Target, a bacterial phosphatidylethanolamine-binding protein: MLNRTSIHPEHAMELRSPAFEPGGAVPQRHTGDGADASVPLSWSDAPAGTAEFALIVDDPDAPTDEPWVHWVVYGLPEDTRELPEGIPRGESPAPLRGAFQGVNSFSDDRIGYRGPAPPRGHGPHHYRFTLYALRRRLDLPPGVTKEELVDAMNGLVLDTARLTGVYER

Starting design, a 66-residue minibinder: DIFEEGLRLARRNPARLRTFLSALRAIERRGASPEQQRRVMELFVAWVRDAEEHPEDYGNPDEPRF

Modelled complex:
């Protein structure tokens, strides 16, 4: 019988940002109070067999039925290990090298990144950056919702990594 | 009562009412305790007041931002 305490890590992939420490404050530049520029990201230890990466950024603290979606990215090539800051809005801007952006929950500028914009005076919101390593490439058009992306990834996820930033006004 | 305040702010504004109802669904889906329920509704009210006090921060002040 194998020792159950001596197992391979199921989630070895790690997601980081040079802009903030895990659990730390998202710099104003990346929020609705500043340039609203996307957060730079880097990751390591993606599993062998990864064919595509996807990323979802959302706020579970929002007073809404589903978490408030800030960013949806998919179709990232398997050799991708970083995203630069300030990726333009739109379906497939050049820095994404053929990957697509989906819709966020905001009422305007809905394709791409929209930064933290919580109401004043009610404490920090937690913004979850969740990276997915997928065993096969998805066949999705640009502009999908988080729900559509999650449904398409069903059964394909090899590993995930999460980074949380906080912001309050 | 924070729920009464939330309803008062929403009842004559269809966009706010949609978000108010979304907050009620969030409470139900999360299985929220009474304290968590109050906190969700406090955030709804905070958004409405923030949009009224700082309309320059909103493209449409009847649409939420978080």
């Amino acid at each position: 019988m194998l020792n159950r305490t001596s197992i391979h890590p199921e989630h070895a992939m790690e997601l980081r940002s040079p802009a903030f420490e895990p659990g730390g404050a998202v710099p104003q530049r990346h929020t609705g109070d500043g340039a609203d520029a996307s957060v730079p990201l880097s990751w390591s230890d993606a599993p062998a067999g990864t064919a595509e990466f996807a990323l979802i950024v959302d706020d579970p603290d929002a007073p809404t039925d589903e978490p408030w979606v800030h960013w949806v990215v998919y179709g990232l090539p398997e050799d991708t290990r970083e995203l630069p800051e300030g990726i333009p809005r739109g379906e497939s801007p050049a820095p994404l090298r053929g990957a697509f952006q989906g819709v966020n929950s905001f009422s305007d500028d809905r394709i791409g990144y929209r930064g933290p914009a919580p109401p004043r005076g009610h404490g920090p919101h937690h913004y979850r950056f969740t990276l997915y390593a997928l065993r096969r490439r998805l066949d999705l058009p640009p502009g999908v919702t988080k729900e559509e992306l999650v449904d398409a990834m069903n059964g394909l996820v090899l590993d995930t990594a999460r980074l949380t930033g906080v912001y309050e006004r | 009562d924070i729920f009464e305040e939330g309803l008062r702010l929403a009842r004559r504004n269809p966009a706010r009412l949609r978000t108010f109802l979304s907050a009620l669904r969030a409470i139900e889906r999360r299985g929220a305790s009474p304290e968590q329920q109050r906190r969700v509704m406090e955030l709804f009210v905070a958004w409405v007041r923030d949009a009224e006090e700082h309309p320059e921060d909103y493209g449409n002040p009847d649409e939420p931002r978080f």

The site is mostly loops. The binder's second helix lies along the target's Pro60 to Glu66 stretch, which ends in acidic residues, and its third helix faces the target's Pro119, Arg120 and His122. The binder's tail runs past the target's Phe106 to Asp108 and reaches strand residues Trp68, His125 and Tyr127. All structures and binding effects here are computed, not measured, and may be mistaken.

## Design 1

What does E35A, in the binder's third helix, do? It outperforms the starting design in silico and becomes the working design. Neither glutamate nor alanine touches the target steadily, although the binder's Glu42 now rests against the target's His122. Alanine favors helices, so the benefit may be indirect, but the contacts leave the cause open.

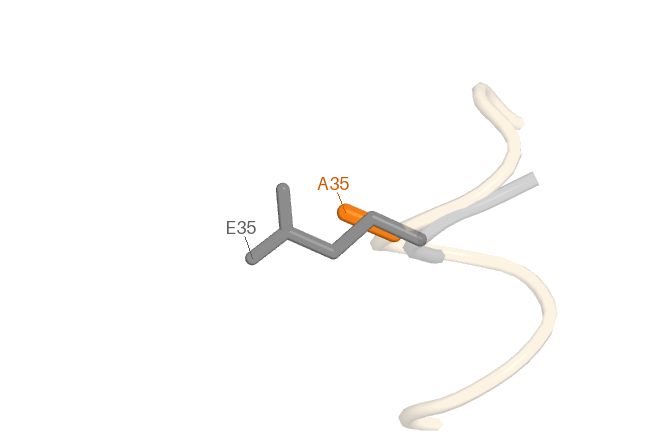
E35A, with no target residue near enough to draw; close-ups show old side chains in gray, new ones in orange and target residues in blue. Here and below, any dashes link polar atoms that lie close in one sampled model; the text goes by what most predictions agree on, which may be fewer bonds.

## Design 2

How does G59D, in the binder's tail, fare? The modelled interaction gets weaker. Glycine only grazes the target's Asp108. Aspartate forms a salt bridge with the target's Arg114 but also brings negative charge against Asp108, which loses its bridge to the binder's Arg65. Repulsion may outweigh the new pairing.

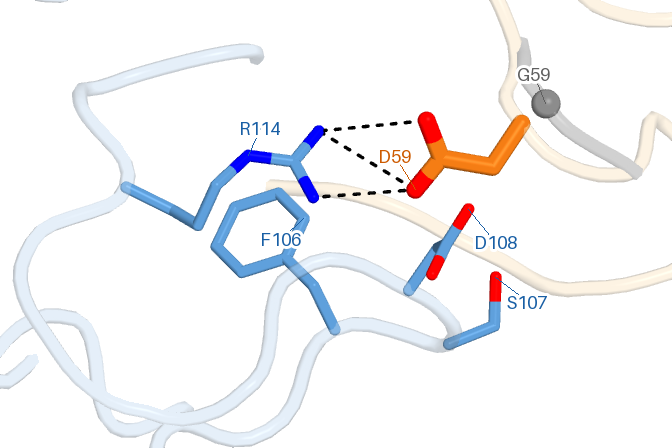
G59D beside the target's Phe106, Ser107, Asp108 and Arg114.

## Design 3

What follows from F66V at the binder's last residue? The design underperforms badly in silico. Phenylalanine nestles among the target's Ala62, Pro63, Trp68, Pro119 and His125, while its backbone hydrogen-bonds to the target's Ala117 and Tyr127. With valine, no reliable binding arrangement emerges. A short, branched side chain probably cannot fill this pocket.

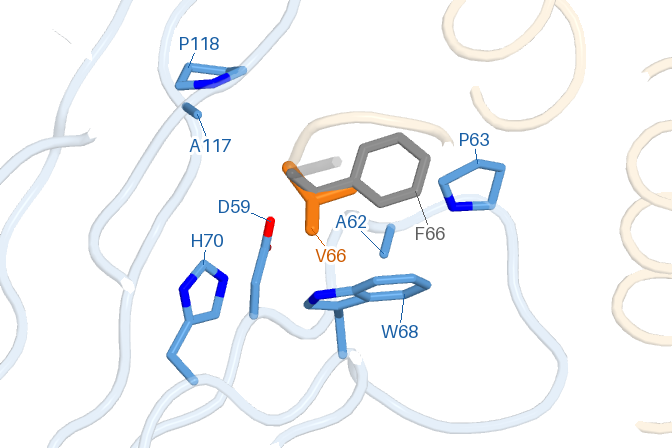
F66V with target residues including Ala62, Pro63 and Trp68.

## Design 4

What happens with A23I in the binder's second helix and R65E in its tail? The modelled interaction gets much weaker. Alanine sits against the target's Pro63, which isoleucine hardly reaches. The charge reversal keeps contact with the target's Phe106 and gains a bridge to its Arg114, but turns attraction to its Asp108 into repulsion. That echoes G59D, though either edit could be responsible.

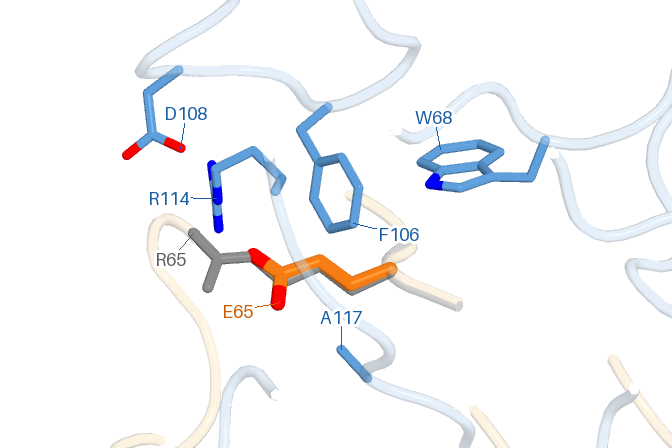
R65E near the target's Phe106, Asp108 and Arg114.

## Design 5

How does F66Y at the tail's tip compare with the working design? It underperforms in silico. Tyrosine keeps phenylalanine's pocket contacts and backbone hydrogen bonds, and also touches the target's Thr64. Its hydroxyl gains no hydrogen bond, so the cost may come from placing a polar group in a snug pocket without a partner.

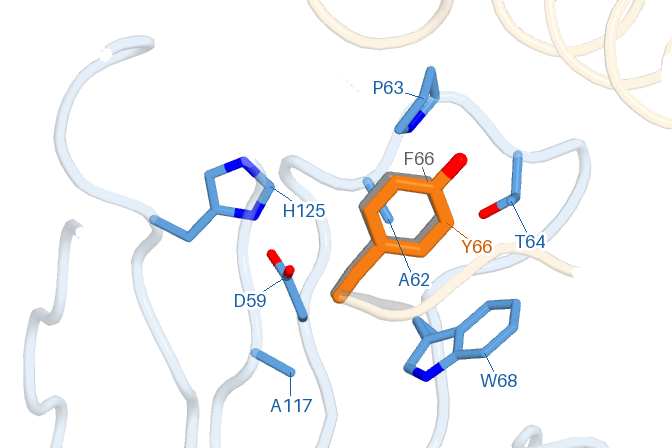
F66Y among target residues including Pro63, Thr64, Trp68 and His125.

## Design 6

What is the effect of S22N in the binder's second helix? The modelled interaction weakens sharply. Serine hydrogen-bonds to the backbone of the target's Asp65 through both its side chain and its own backbone. Asparagine leans on the target's Thr64 and Asp65 but loses the backbone-to-backbone bond, and the binder's Arg25 loses its bridge to Asp65. Extra bulk plausibly disturbs a close fit.

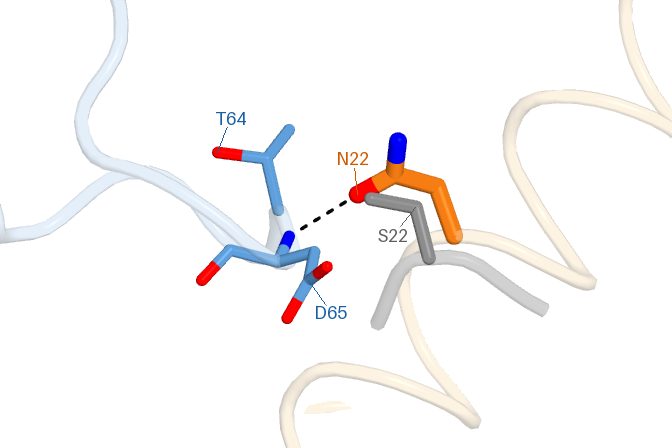
S22N beside the target's Thr64 and Asp65.

## Design 7

Where does R25Q, a turn further along that helix, leave the design? It underperforms by a wide margin in silico. Arginine lies against the target's Asp65 and pairs with its charge, whereas glutamine makes no lasting contact. The binder's Arg30 also loses hydrogen bonds to the backbone of the target's Pro60 and Ala62. Lost packing, lost charge or both could loosen the helix.

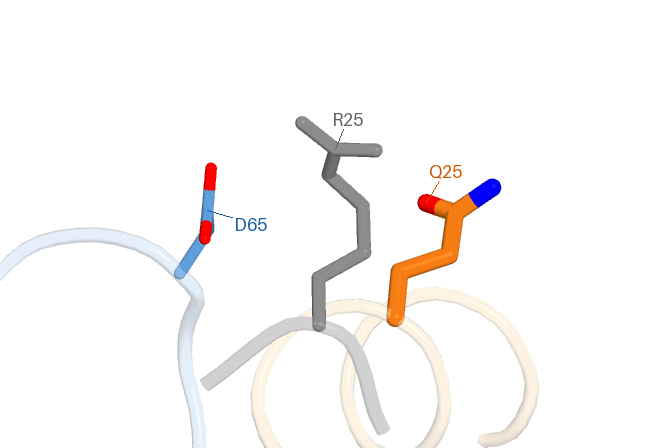
R25Q with the target's Asp65.

## Design 8

What comes of P64W in the binder's tail? The modelled interaction becomes far weaker. Proline rests on the target's Trp68, while tryptophan lies against the target's Pro63 and Thr64 instead. The binder's Ser22 and Ala23 lose their hold on that same loop, suggesting that the large ring intrudes on the second helix's space.

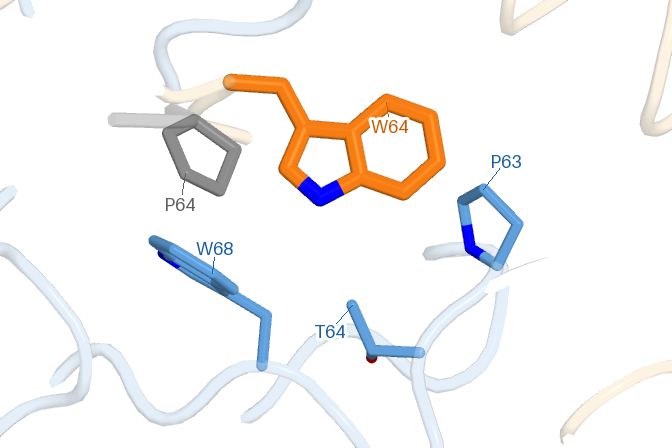
P64W near the target's Pro63, Thr64 and Trp68.

## Design 9

How does R39H in the binder's third helix turn out? It outperforms the working design in silico and takes its place, with Ala35 retained. Arginine touches and hydrogen-bonds to the target's His122, but histidine has no steady partner, and several contacts elsewhere disappear too. The contacts do not explain the gain.

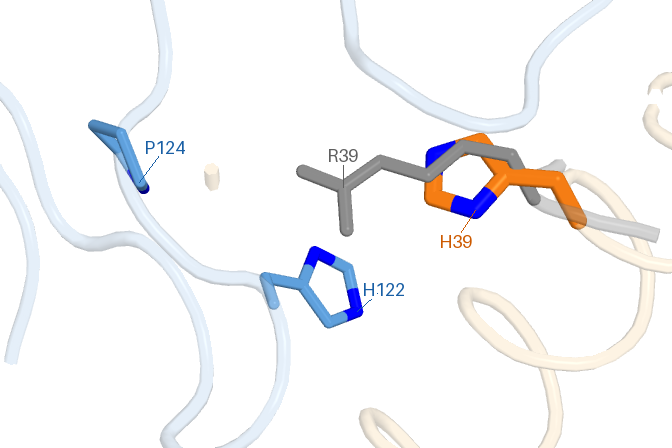
R39H near the target's His122 and Pro124.

## Design 10

What does F66H do at the end of the tail? The modelled interaction gets much weaker. Phenylalanine fills its pocket, now touching the target's His122 as well, while histidine yields no dependable model of the complex. A ring alone seems insufficient, perhaps because histidine is too small and polar for these surroundings.

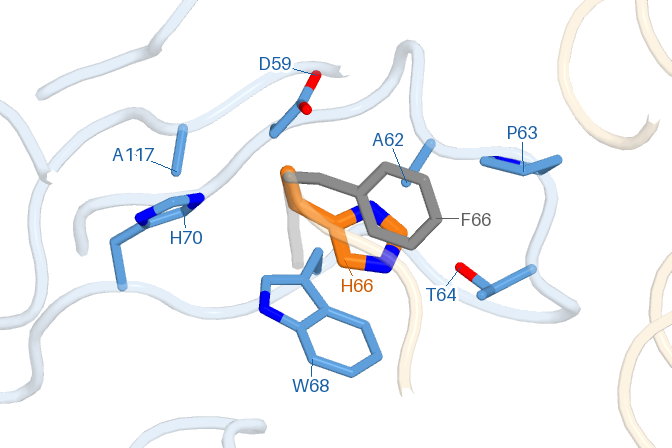
F66H with target residues including Ala62, Pro63, Trp68 and His70.

## Design 11

How does D57E, in the loop after the binder's third helix, perform? It underperforms in silico. Glutamate keeps aspartate's salt bridge to the target's Arg120 and adds one to its Arg169, but also approaches its negatively charged Asp33. The binder's Arg29 loses a bridge to the target's Glu66. These costs may cancel the benefit of the longer reach.

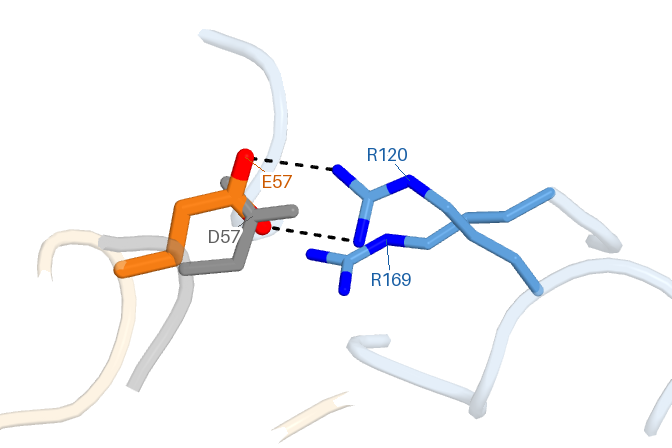
D57E with the target's Arg120 and Arg169.

## Design 12

What results from S22Y in the binder's second helix plus F66M in its tail? The design underperforms heavily in silico. No trustworthy placement emerges to replace serine's bonds to the target's Asp65 or phenylalanine's fit beside its Trp68. Tyrosine adds bulk and methionine lacks a flat ring, but their effects cannot be separated.

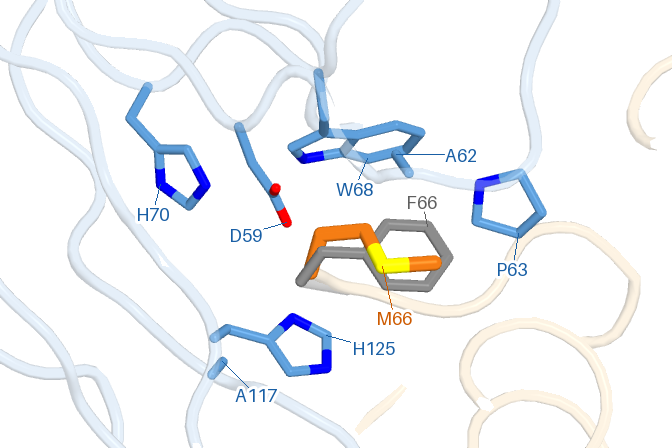
F66M with target residues including Pro63, Trp68 and His125.

## Design 13

What about A26S in the binder's second helix with L43G in its third? The modelled interaction gets stronger, and both edits join the working design. Where alanine touches the target's Thr64, serine hydrogen-bonds to that residue's backbone and contacts the target's Asp65. Glycine gives up leucine's packing against the target's Pro63 and His122 but keeps the backbone hydrogen bond to His122. The binder's His39 now touches His122 and bonds to it through its own backbone. This design alone cannot assign the credit.

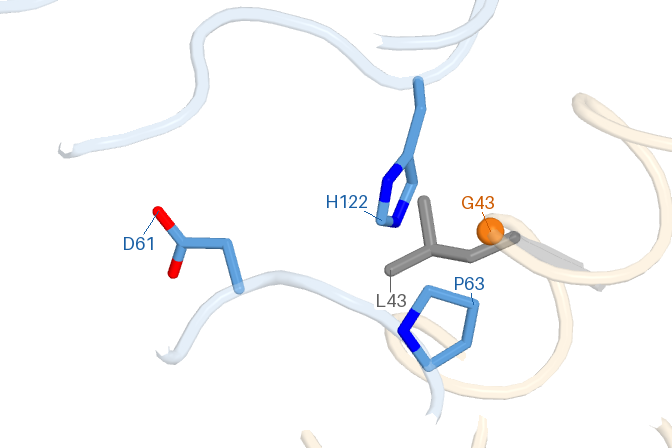
L43G near the target's Asp61, Pro63 and His122.

## Design 14

What happens with G43L in the third helix, while the binder's Ser26 stays? The modelled interaction gets far weaker. Leucine touches the target's Ala62, Pro63, Pro119, His122 and His125, yet the backbone bonds from binder positions 39 and 43 to His122 vanish. This isolates glycine's value alongside Ser26: having no side chain probably lets the helix settle against His122.

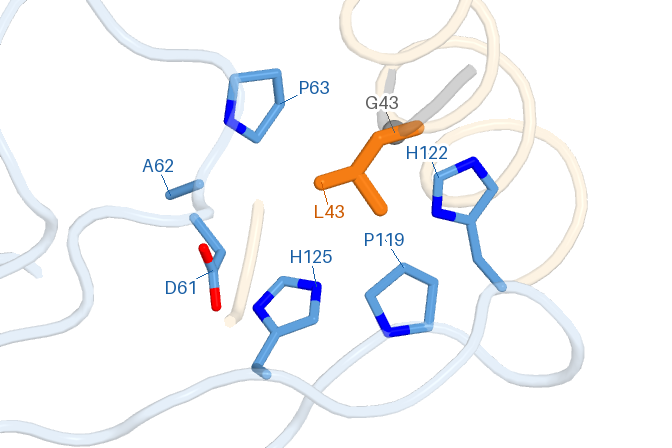
G43L among target residues including Pro63, Pro119, His122 and His125.

## Design 15

How do R25L in the binder's second helix and V40I in its third fare together? The design performs about the same in silico, so the working design stays. Leucine loses arginine's salt bridge but, unlike glutamine, still lies against the target's Asp65. Isoleucine touches the target's Pro63 as valine does. Packing may matter more than charge at binder position 25, unless isoleucine is offsetting a loss.

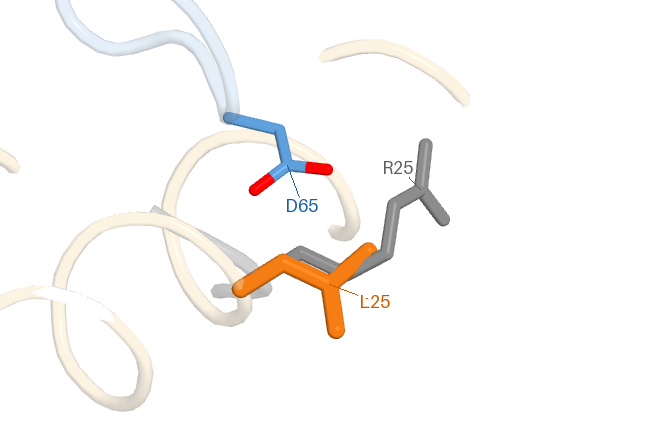
R25L beside the target's Asp65.

## Design 16

What is the outcome of S22R in the second helix with V40A in the third? The modelled interaction weakens. Arginine touches the target's Thr64 and forms a salt bridge with its Asp65, but gives up serine's hydrogen bonds to the Asp65 backbone. Alanine scarcely reaches the target's Pro63, which valine covers. Either loss could account for the decline.

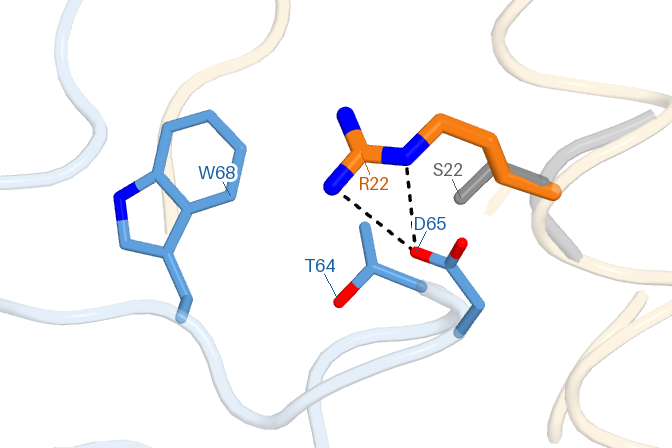
S22R near the target's Thr64, Asp65 and Trp68.

## Design 17

How does F66R at the tail's tip compare? It underperforms severely in silico. Arginine keeps contact with the target's Trp68 and the backbone bond to its Ala117, and reaches its Phe106. However, it loses the target's Ala62, Pro63 and Pro119 and the bond to Tyr127. A flexible, charged side chain appears poorly suited to this largely nonpolar pocket.

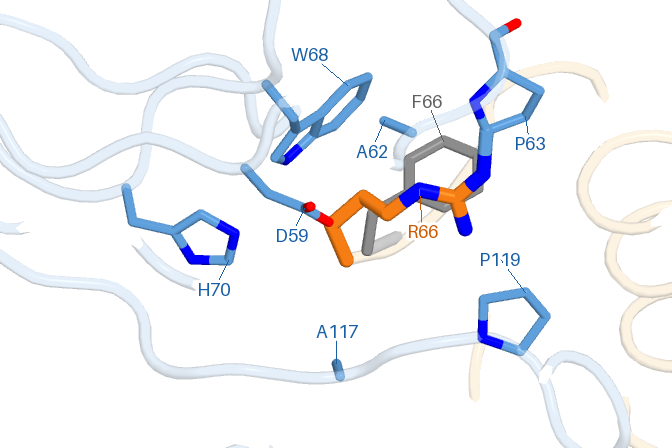
F66R with target residues including Ala62, Pro63, Trp68 and Pro119.

## Design 18

What does D50Y in the binder's third helix change? The modelled interaction gets weaker. Aspartate touches the target's Pro119 and Arg120 and pairs with the arginine's charge. Tyrosine still touches and hydrogen-bonds to Arg120 but loses the salt bridge and Pro119. The binder's Ala46 also leaves the target's Pro119 and His122, so both charge and size may contribute.

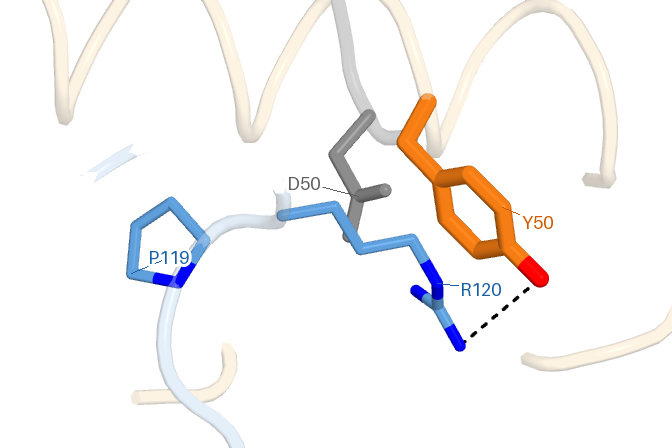
D50Y beside the target's Pro119 and Arg120.

## What the predictions favor

The best overall is design 13, carrying E35A, R39H, A26S and L43G. It far outperforms the starting design in silico, and its interface is predicted with confidence.

Its sequence: DIFEEGLRLARRNPARLRTFLSALRSIERRGASPAQQRHVMEGFVAWVRDAEEHPEDYGNPDEPRF

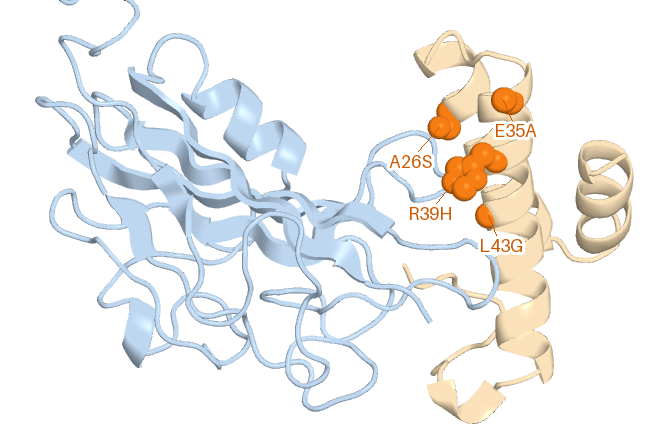
The whole final complex, with the target in pale blue, the binder in pale orange and side chains that differ from the start as orange spheres.

In the binder's tail, the predictions favor Phe66 in the pocket lined by the target's Ala62, Pro63, Trp68 and Pro119, with backbone bonds to its Ala117 and Tyr127. Smaller, more polar and charged replacements all underperform. They also favor the binder's compact Pro64 against the target's Trp68 and, tentatively, its Arg65 opposite the target's Asp108.

Along the target's Pro60 to Glu66 loop, the modelled fit favors a small hydrogen-bonding serine at binder position 22 and a side chain at 25 that stays against the target's Asp65: arginine, or possibly leucine. The binder's Arg29 and Arg30 supply salt bridges and bonds to the target's backbone, though neither is varied, and Ser26 has no demonstrated benefit of its own.

In the binder's third helix, the predictions favor Gly43 for a close approach to the target's His122, valine or perhaps isoleucine at 40 against its Pro63, and Asp50, along with the nearby loop's Asp57, facing its Arg120. The binder's Ala35 and His39 help for less clear reasons.

The changes to avoid, by these predictions, are added bulk at binder positions 22, 43 and 64, new negative charge near the target's Asp108, and extra contacts gained at the expense of backbone hydrogen bonds.